The target was a UspA domain-containing protein from Desulfovibrionaceae.

Target sequence: MEIKRILLPVDGSKSSLTAAGEAASLANIFTADVLLVHCNEVFPNLKQHLDYAREVAKLSNEILGPARDILQDHNIRYVERVVDGSPAEEIAELARREKCDLIVMSSRGRTVLEGLLLGSVTQRVLKLAPCRVLVIPAGS

Starting nanobody, numbered sequentially along the chain: EVQLVESGGGLVQAGGSLGLSCSASGLTLSDYYNGWYRQAPGKQREFVARINSLGGTSYADTVKGRFTISRDNAKNTVYLQMNSLKPEDTAVYYCSSGRPFEEDYWGQGTLVTVSS

This is the structural model for those sequences.
């Protein structure tokens, strides 16, 4: 099994940063590249405002920053992407298009529902993914 | 046309030292990740060392403390200083340059033989 291209989606949650740490460790083991991605859930009925795209880009960069720091600290070869749309669909499409060998993601994201083992994005990625998915448990 | 040319390989006694260099043409090494890999007979090619565009380095566990990667931007050359060599370090050493999610450029390799 060769892992050369790892897709790492992040959403700003602590659990996604735990997944980033695991992805960095795996990338070192396999000498793999990491695609660090954040998916903005677009809300097209928000105010029409000249600064809307700029504010979304600023927020996306803030979400990417801590994961970027982890990858940089481990000297991982990485590229960043920001995509817009439904997270699970965009993650799966990006993995297919970029020919990723592994998706590394947390079991849950920003929204933690009581009693759920897996968040809704993670559940859907498991159904759509074109490659192996490594799910990192959220919490202890 | 991009070319990476390794030099400095040869025969060395165990415990000795050897310096490898990789000269690049057709690209500016400081814009890329630069690395050294090695392949022993009958084995898969393995990572040895990497230096990123900002000068950050990483090493395989098997060479940490013995090998040092460096880059001279003015000469467009990356180096691998190998100290405390062991017979297990015997391999063809390749330099590489690349960006994530793109095909890497590779040199033709230089043979290092460490005798006991």
């Amino acid at each position: 099994m060769e892992i050369k291209r790892i897709l790492l989606p992040v959403d700003g949650s602590k659990s996604s940063l735990t997944a980033a740490g695991e992805a960095a460790s795996l990338a070192n083991i396999f000498t793999a590249d990491v695609l660090l991605v954040h998916c903005n859930e677009v809300f097209p009925n928000l105010k029409q405002h000249l600064d809307y795209a700029r504010e979304v880009a600023k927020l996306s960069n803030e979400i990417l920053g801590p994961a970027r720091d982890i990858l940089q600290d481990h000297n991982i070869r990485y590229v960043e992407r920001v995509v817009d749309g439904s997270p699970a669909e965009e993650i799966a499409e990006l993995a297919r298009r970029e020919k990723c060998d592994l998706i590394v993601m947390s079991s849950r994201g920003r929204t933690v529902l009581e009693g759920l083992l897996l968040g809704s994005v993670t559940q859907r990625v498991l159904k759509l993914a074109p490659c192996r998915v490594l799910v990192i448990p959220a919490g202890s | 046309e991009v070319q990476l040319v390794e030099s400095g390989g040869g025969l060395v006694q165990a415990g000795g030292s050897l310096g490898l260099s990789c000269s690049a043409s057709g690209l500016t090494l400081s814009d890329y990740y630069n690395g050294w890999y090695r392949q022993a007979p009958g084995k898969q090619r393995e990572f040895v060392a990497r230096i990123n565009s900002l000068g950050g380095t990483s090493y395989a566990d098997t060479v940490k403390g013995r090998f040092t990667i460096s880059r001279d931007n003015a000469k467009n050359t990356v180096y691998l200083q190998m100290n405390s060599l062991k017979p297990e370090d015997t391999a063809v050493y390749y330099c590489s340059s690349g960006r994530p999610f793109e095909e890497d450029y590779w040199g033709q390799g230089t043979l290092v033989t460490v005798s006991s």

All structures and changes in binding described here were predicted by computation, not measured.

## Variant 1: Y33W

Y33W, in the binder's CDR1, decreased predicted affinity relative to the starting design, which remained the reference. The tyrosine had hydrogen-bonded to the backbone of target I76 and rested against target R77. Tryptophan lay along the target loop of N75, I76 and R77 but made no hydrogen bond. Its broader ring apparently did not make up for the missing hydroxyl.

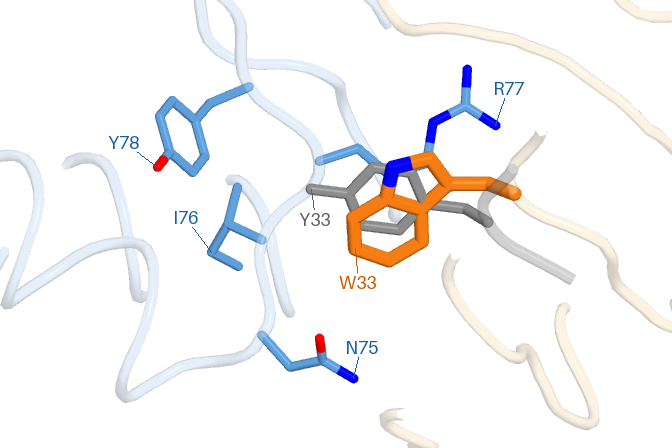
Y33W beside target N75, I76, R77 and Y78, with the old side chain in gray, the new one in orange and target residues in blue. Only one of the repeated predictions is pictured each time, with dashes for its possible hydrogen bonds; the discussion ignores those that don't recur across predictions.

## Variant 2: Y33W+G56R

With Y33W+G56R the modelled interaction got stronger, and this variant became the reference. W33 covered the same loop as before. In CDR2, R56 kept the glycine's backbone hydrogen bond to target N75, packed against that residue and reached the backbone of Q72 in a target helix. Binder R50 lost its packing against target R77. Since Y33W alone had been unfavorable, the gain points to G56R, whose long side chain is well suited to donating hydrogen bonds to backbone carbonyls.

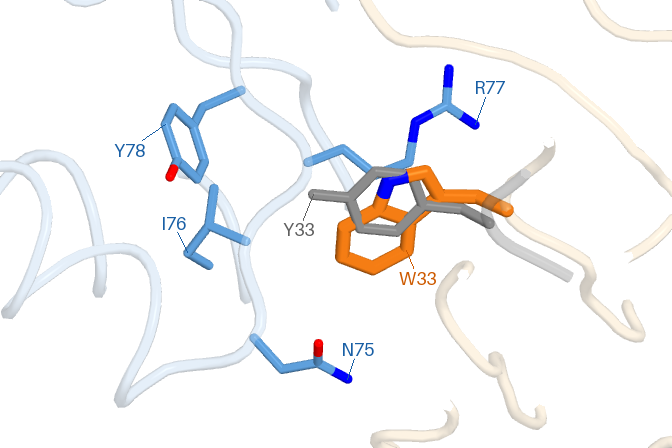
The Y33W mutation of this pair, with target N75 through Y78.

## Variant 3: W33F

W33F was predicted to diminish binding and was not kept. Phenylalanine still touched target I76 and R77 but no longer reached N75. Binder T57 also lost a backbone hydrogen bond to target N75, while binder R50 settled against target R77 again. Phenylalanine may fall short because it has neither the breadth of tryptophan nor the hydroxyl of tyrosine.

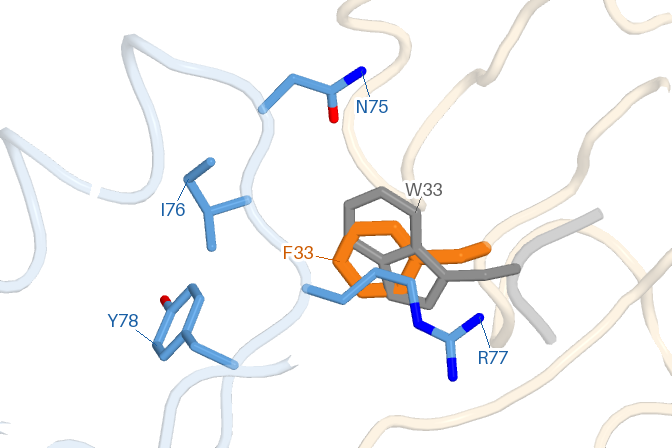
W33F next to target N75, I76, R77 and Y78.

## Variant 4: P100V+F101R

Predicted affinity decreased sharply with P100V+F101R, both in CDR3. In the reference, P100 lay against target D33, R77, Y78 and V79. F101 nestled among target R5, D33, V34, L35, V79, E98 and C100, with its backbone hydrogen-bonded to D33. The variant could not be placed reliably on the target. A charge would plausibly sit badly among those valine and leucine residues, but losing the rigid proline may also have mattered.

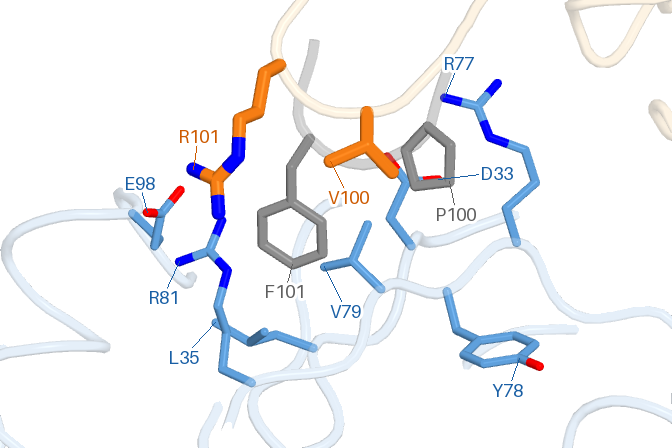
P100V+F101R laid onto the reference pose, near target D33, L35, R77, V79 and E98.

## Variant 5: R50L+D104K

R50L+D104K made the modelled interaction much weaker. R50, in CDR2, had hydrogen-bonded to the backbone of target N75, and D104, in CDR3, had formed a salt bridge with target R77. No dependable structure of the new complex emerged. A leucine side chain cannot donate a hydrogen bond, and lysine would bring a positive charge toward the target's arginine, so either mutation could have been costly.

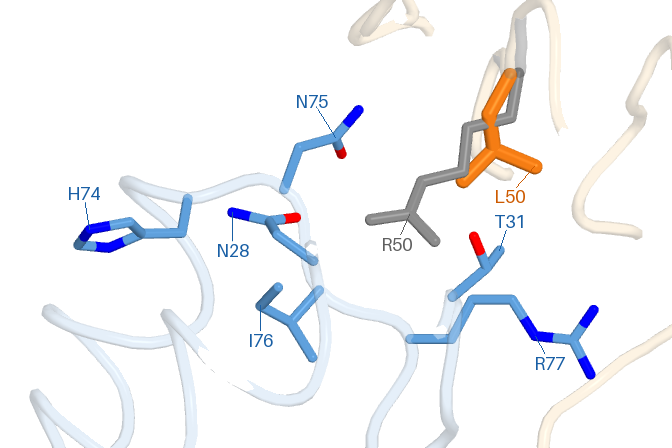
R50L superimposed on the reference pose, with target N28, T31 and H74 through R77.

## Variant 6: S58Q

S58Q, in CDR2, increased predicted affinity and was carried forward. Serine had hydrogen-bonded to target N75, whereas glutamine bonded to N28 in a target helix. The longer side chain probably helped by reaching a polar partner beyond the N75 loop, even though binder T57 gave up its backbone bond to that loop.

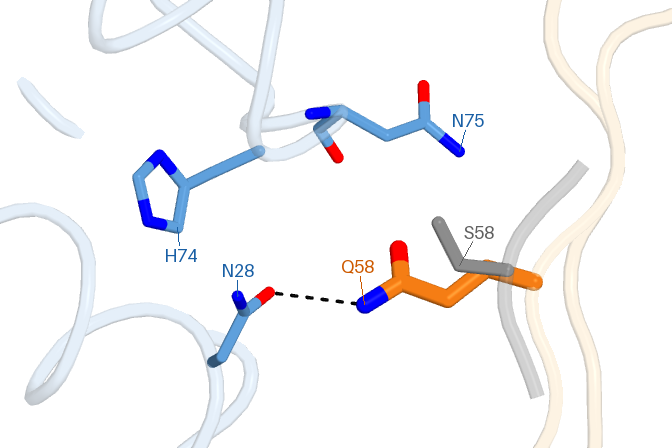
S58Q with target N28, H74 and N75.

## Variant 7: W33Y+R50Y

W33Y+R50Y was predicted to diminish binding greatly. W33 had covered target N75 through R77, and R50 had bonded to the backbone of N75 despite lying near the like charge of target R77. The variant's position on the target was uncertain. Any relief of charge repulsion was apparently outweighed, perhaps by a poorer fit to the loop, but the two mutations' effects could not be separated.

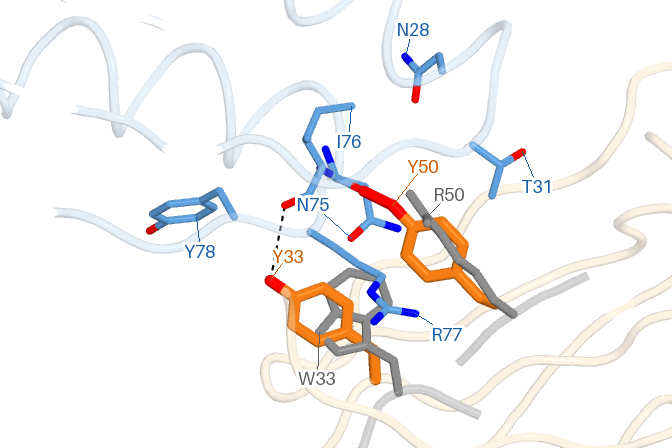
W33Y+R50Y near target N28, T31 and N75 through Y78.

## Variant 8: P100Y+F101Q

The modelled interaction got far weaker with P100Y+F101Q, and no trustworthy pose was found. The original proline and phenylalanine had fitted against the target strands bearing D33, L35 and V79. Tyrosine adds bulk and frees the backbone at position 100, while glutamine replaces a nonpolar ring with a polar amide. Either could have spoiled that fit.

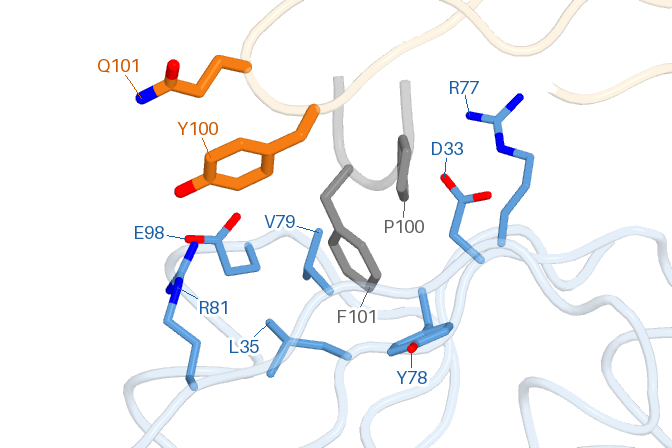
P100Y+F101Q overlaid on the reference pose, beside target D33, L35, Y78 and V79.

## Variant 9: P100F

P100F caused a large decrease in predicted affinity. Proline had touched target D33 and R77 through V79. The new ring instead met target R5, D33, V34, L35, V79, E98 and C100, the patch that binder F101 occupied in the reference, and the nanobody shifted. Binder W33 lost target N75 and I76, and binder R56 lost its bond to target Q72, ending up against the like-charged target R68. Binder F47 gained contact with target N75, but the shift seems to have cost much more than it brought.

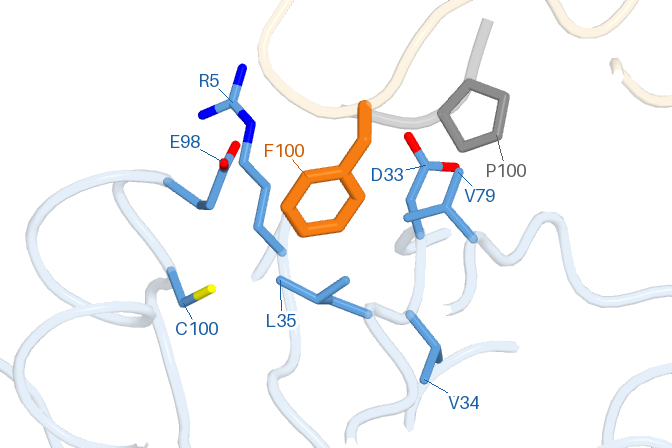
P100F among target R5, D33, V34, L35, V79, E98 and C100.

## Variant 10: L54A+R99L

L54A+R99L was predicted to boost binding, and both mutations entered the reference. Position 54, in CDR2, had no lasting contact with the target as leucine or alanine. Position 99, in CDR3, kept the same backbone hydrogen bond to target R77. The contacts therefore do not explain the gain. Removing a positive charge near target R77 may have helped, but neither mutation was tried alone.

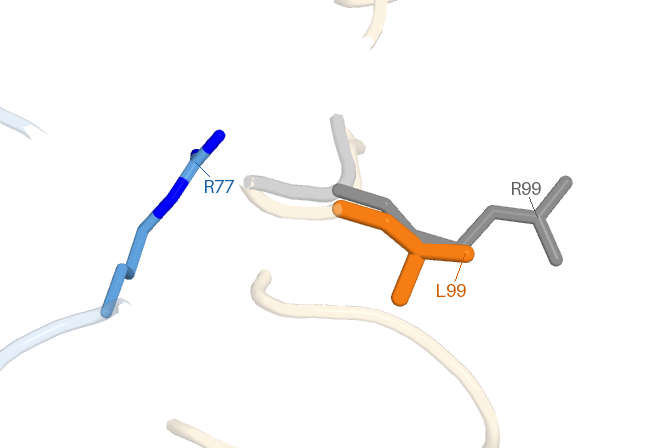
R99L beside target R77.

## Variant 11: G98R+L99Y

With G98R+L99Y, predicted affinity fell steeply. In CDR3, G98 had only grazed target R77, and L99 had bonded to it through the backbone. The new contacts could not be established with confidence. Arginine in place of glycine might crowd the loop or repel target R77, although the tyrosine could share the responsibility.

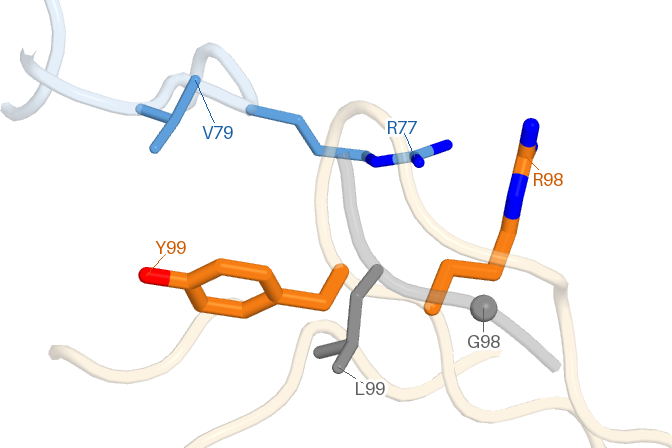
G98R+L99Y with target R77 and V79.

## Variant 12: R56G

The reversion R56G left the modelled interaction much weaker. In the current reference, R56 hydrogen-bonded to the backbones of target Q72 and D73 and leaned on N75, whereas glycine merely brushed N75. Binder Q58, which by now also bonded to target N75, lost that link. Renewed contacts from binder T57 to target N75 and from binder R50 to target R77 did not compensate. This single mutation supported the inference from variant 2 that the arginine's reach to the helix mattered.

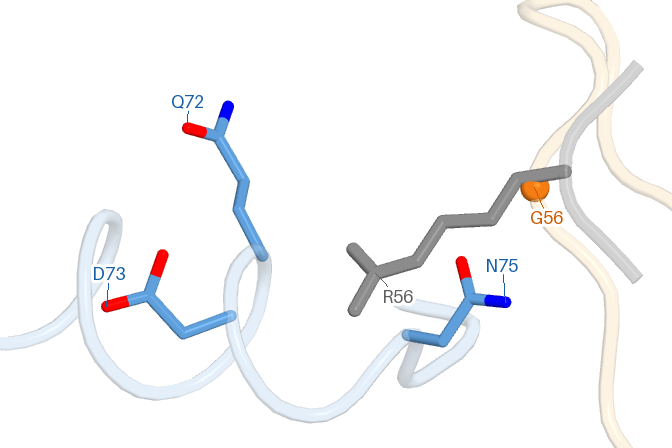
R56G facing target Q72, D73 and N75.

## Variant 13: T57Y+F101H

T57Y+F101H greatly decreased predicted affinity. T57, in CDR2, had made only glancing contact with target N75, while F101 had filled the patch around target V34, L35 and V79. No convincing pose was obtained. Histidine is smaller and more polar than phenylalanine and may suit that patch poorly, though the added bulk at position 57 could also have interfered.

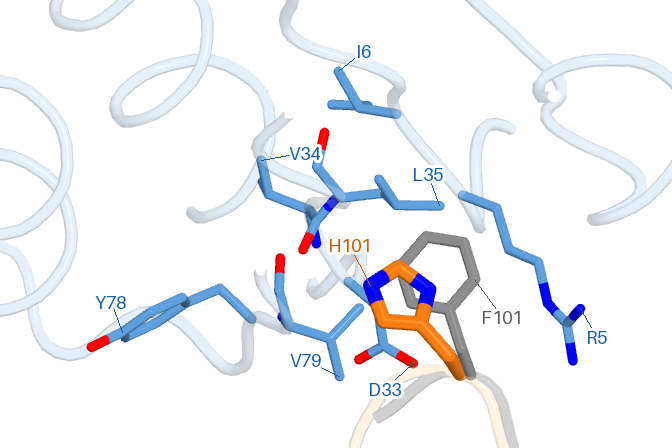
F101H placed on the reference pose, near target R5, D33, V34, L35 and V79.

## Variant 14: T57V+G98S

T57V+G98S was predicted to diminish binding severely, and the binding geometry was left unresolved. T57 had scarcely met target N75, and G98 had scarcely met target R77, so direct contacts explain little. Glycine may permit a CDR3 conformation or a close approach that a side chain prevents, which would also fit variant 11. Both variants, however, carried a second mutation.

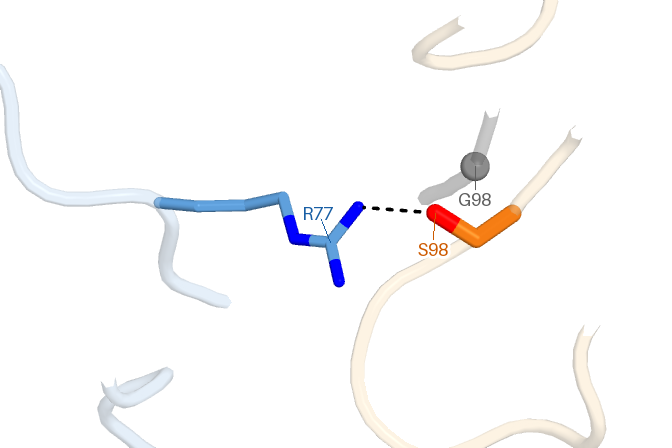
G98S next to target R77.

## Variant 15: Y32P+Q58N

The modelled interaction weakened greatly with Y32P+Q58N. Q58 had hydrogen-bonded to target N28 and N75, but the shorter asparagine only rested against N75. Binder R50 picked up a bond to target N28, and binder R56 stopped packing against target N75. Position 32 had no persistent target contact in either form, yet proline could have distorted CDR1 beside W33, so the loss cannot be assigned to Q58N alone.

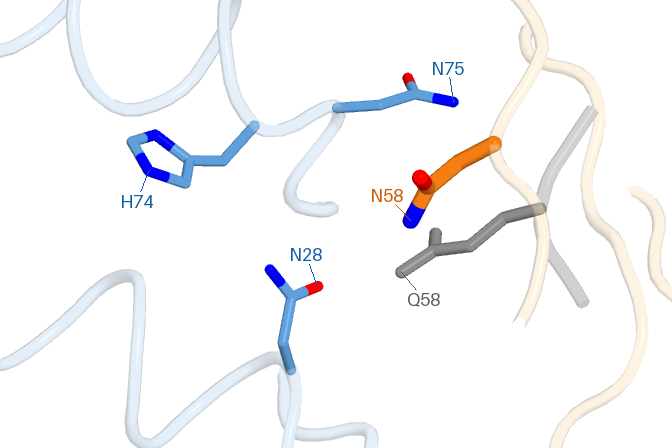
Q58N with target N28, H74 and N75.

## Variant 16: W33Y+R56G

Restoring two starting residues with W33Y+R56G decreased predicted affinity by a wide margin. Tyrosine touched only R77 of the target loop that tryptophan had covered, and glycine gave up the bonds to target Q72 and D73. Binder R50 and Q58 lost their hydrogen bonds to target N75, although binder T57 regained one and R50 packed against target R77. R56G alone had already been very costly, so this variant said little about tyrosine versus tryptophan.

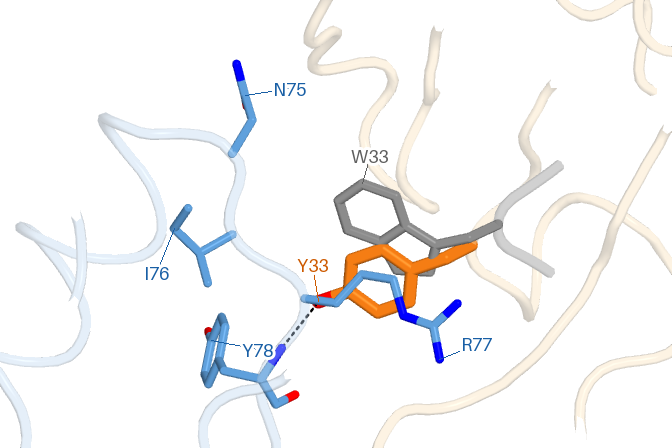
W33Y alongside target N75 through Y78.

## Variant 17: F101R

F101R made the modelled interaction far weaker, with no reliable placement of the nanobody. This isolated one of the mutations in variant 4 and showed that it sufficed for a large loss. Although the acidic target D33 and E98 bordered the phenylalanine, so did target V34, L35, V79 and the positive R5. The site appears to favor nonpolar packing over an added positive charge.

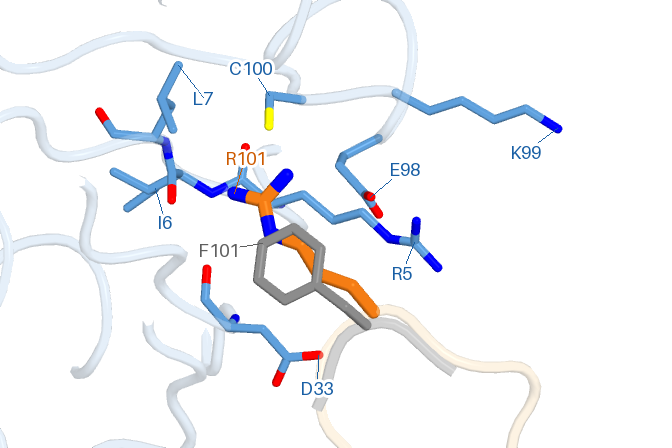
F101R laid onto the reference pose, with target R5, I6, D33, E98 and C100.

## Variant 18: L99W+F101W

L99W+F101W was predicted to diminish binding sharply. L99 had held target R77 through its backbone, and F101 had fitted against the target strands, but the variant gave no clear pose for comparison. Tryptophan may be too large at position 101 despite being aromatic, or the extra bulk at position 99 may have disturbed CDR3.

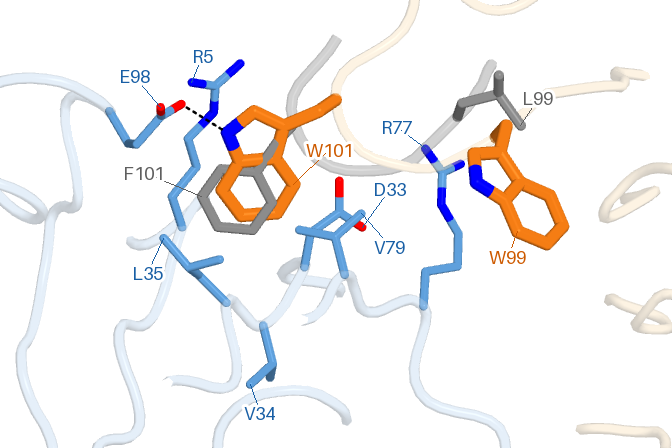
L99W+F101W near target R5, D33, L35, R77, V79 and E98.

## What the target favors

The best design was variant 10, which carried Y33W+L54A+G56R+S58Q+R99L. Its predicted affinity was much higher than that of the starting nanobody, and its interface was modelled with confidence.

Final sequence: EVQLVESGGGLVQAGGSLGLSCSASGLTLSDYWNGWYRQAPGKQREFVARINSAGRTQYADTVKGRFTISRDNAKNTVYLQMNSLKPEDTAVYYCSSGLPFEEDYWGQGTLVTVSS

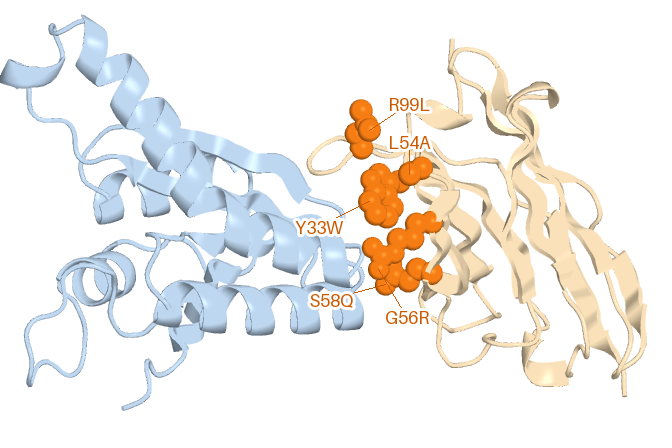
The final complex, with the target in pale blue, the binder in pale orange and the side chains that differ from the start as orange spheres.

The predictions favor a binder that combines nonpolar packing on the target's strands with hydrogen bonds around its N75 loop. In CDR3, this means a compact proline at 100 and a phenylalanine at 101 set against target V34, L35 and V79. Target R77 is held by a salt bridge from binder D104 and a backbone bond from position 99, where leucine served well. An aromatic residue at binder position 33 covers the loop. Tryptophan was preferred to phenylalanine there, but was never shown to surpass tyrosine.

In CDR2, the predictions favor long polar side chains: arginine at 56 to reach the backbone of target Q72 and D73, and glutamine at 58 to span target N28 and N75. Binder R50 and N52 add hydrogen bonds to target N75, and framework F47 rests on target T31.

The clearest things to avoid are arginine at binder position 101, a bulky ring at 100 and loss of the arginine at 56. Replacing binder R50, T57, G98 or D104, or putting proline at 32, also accompanied large predicted losses, but only in paired mutations, so those cautions are less certain.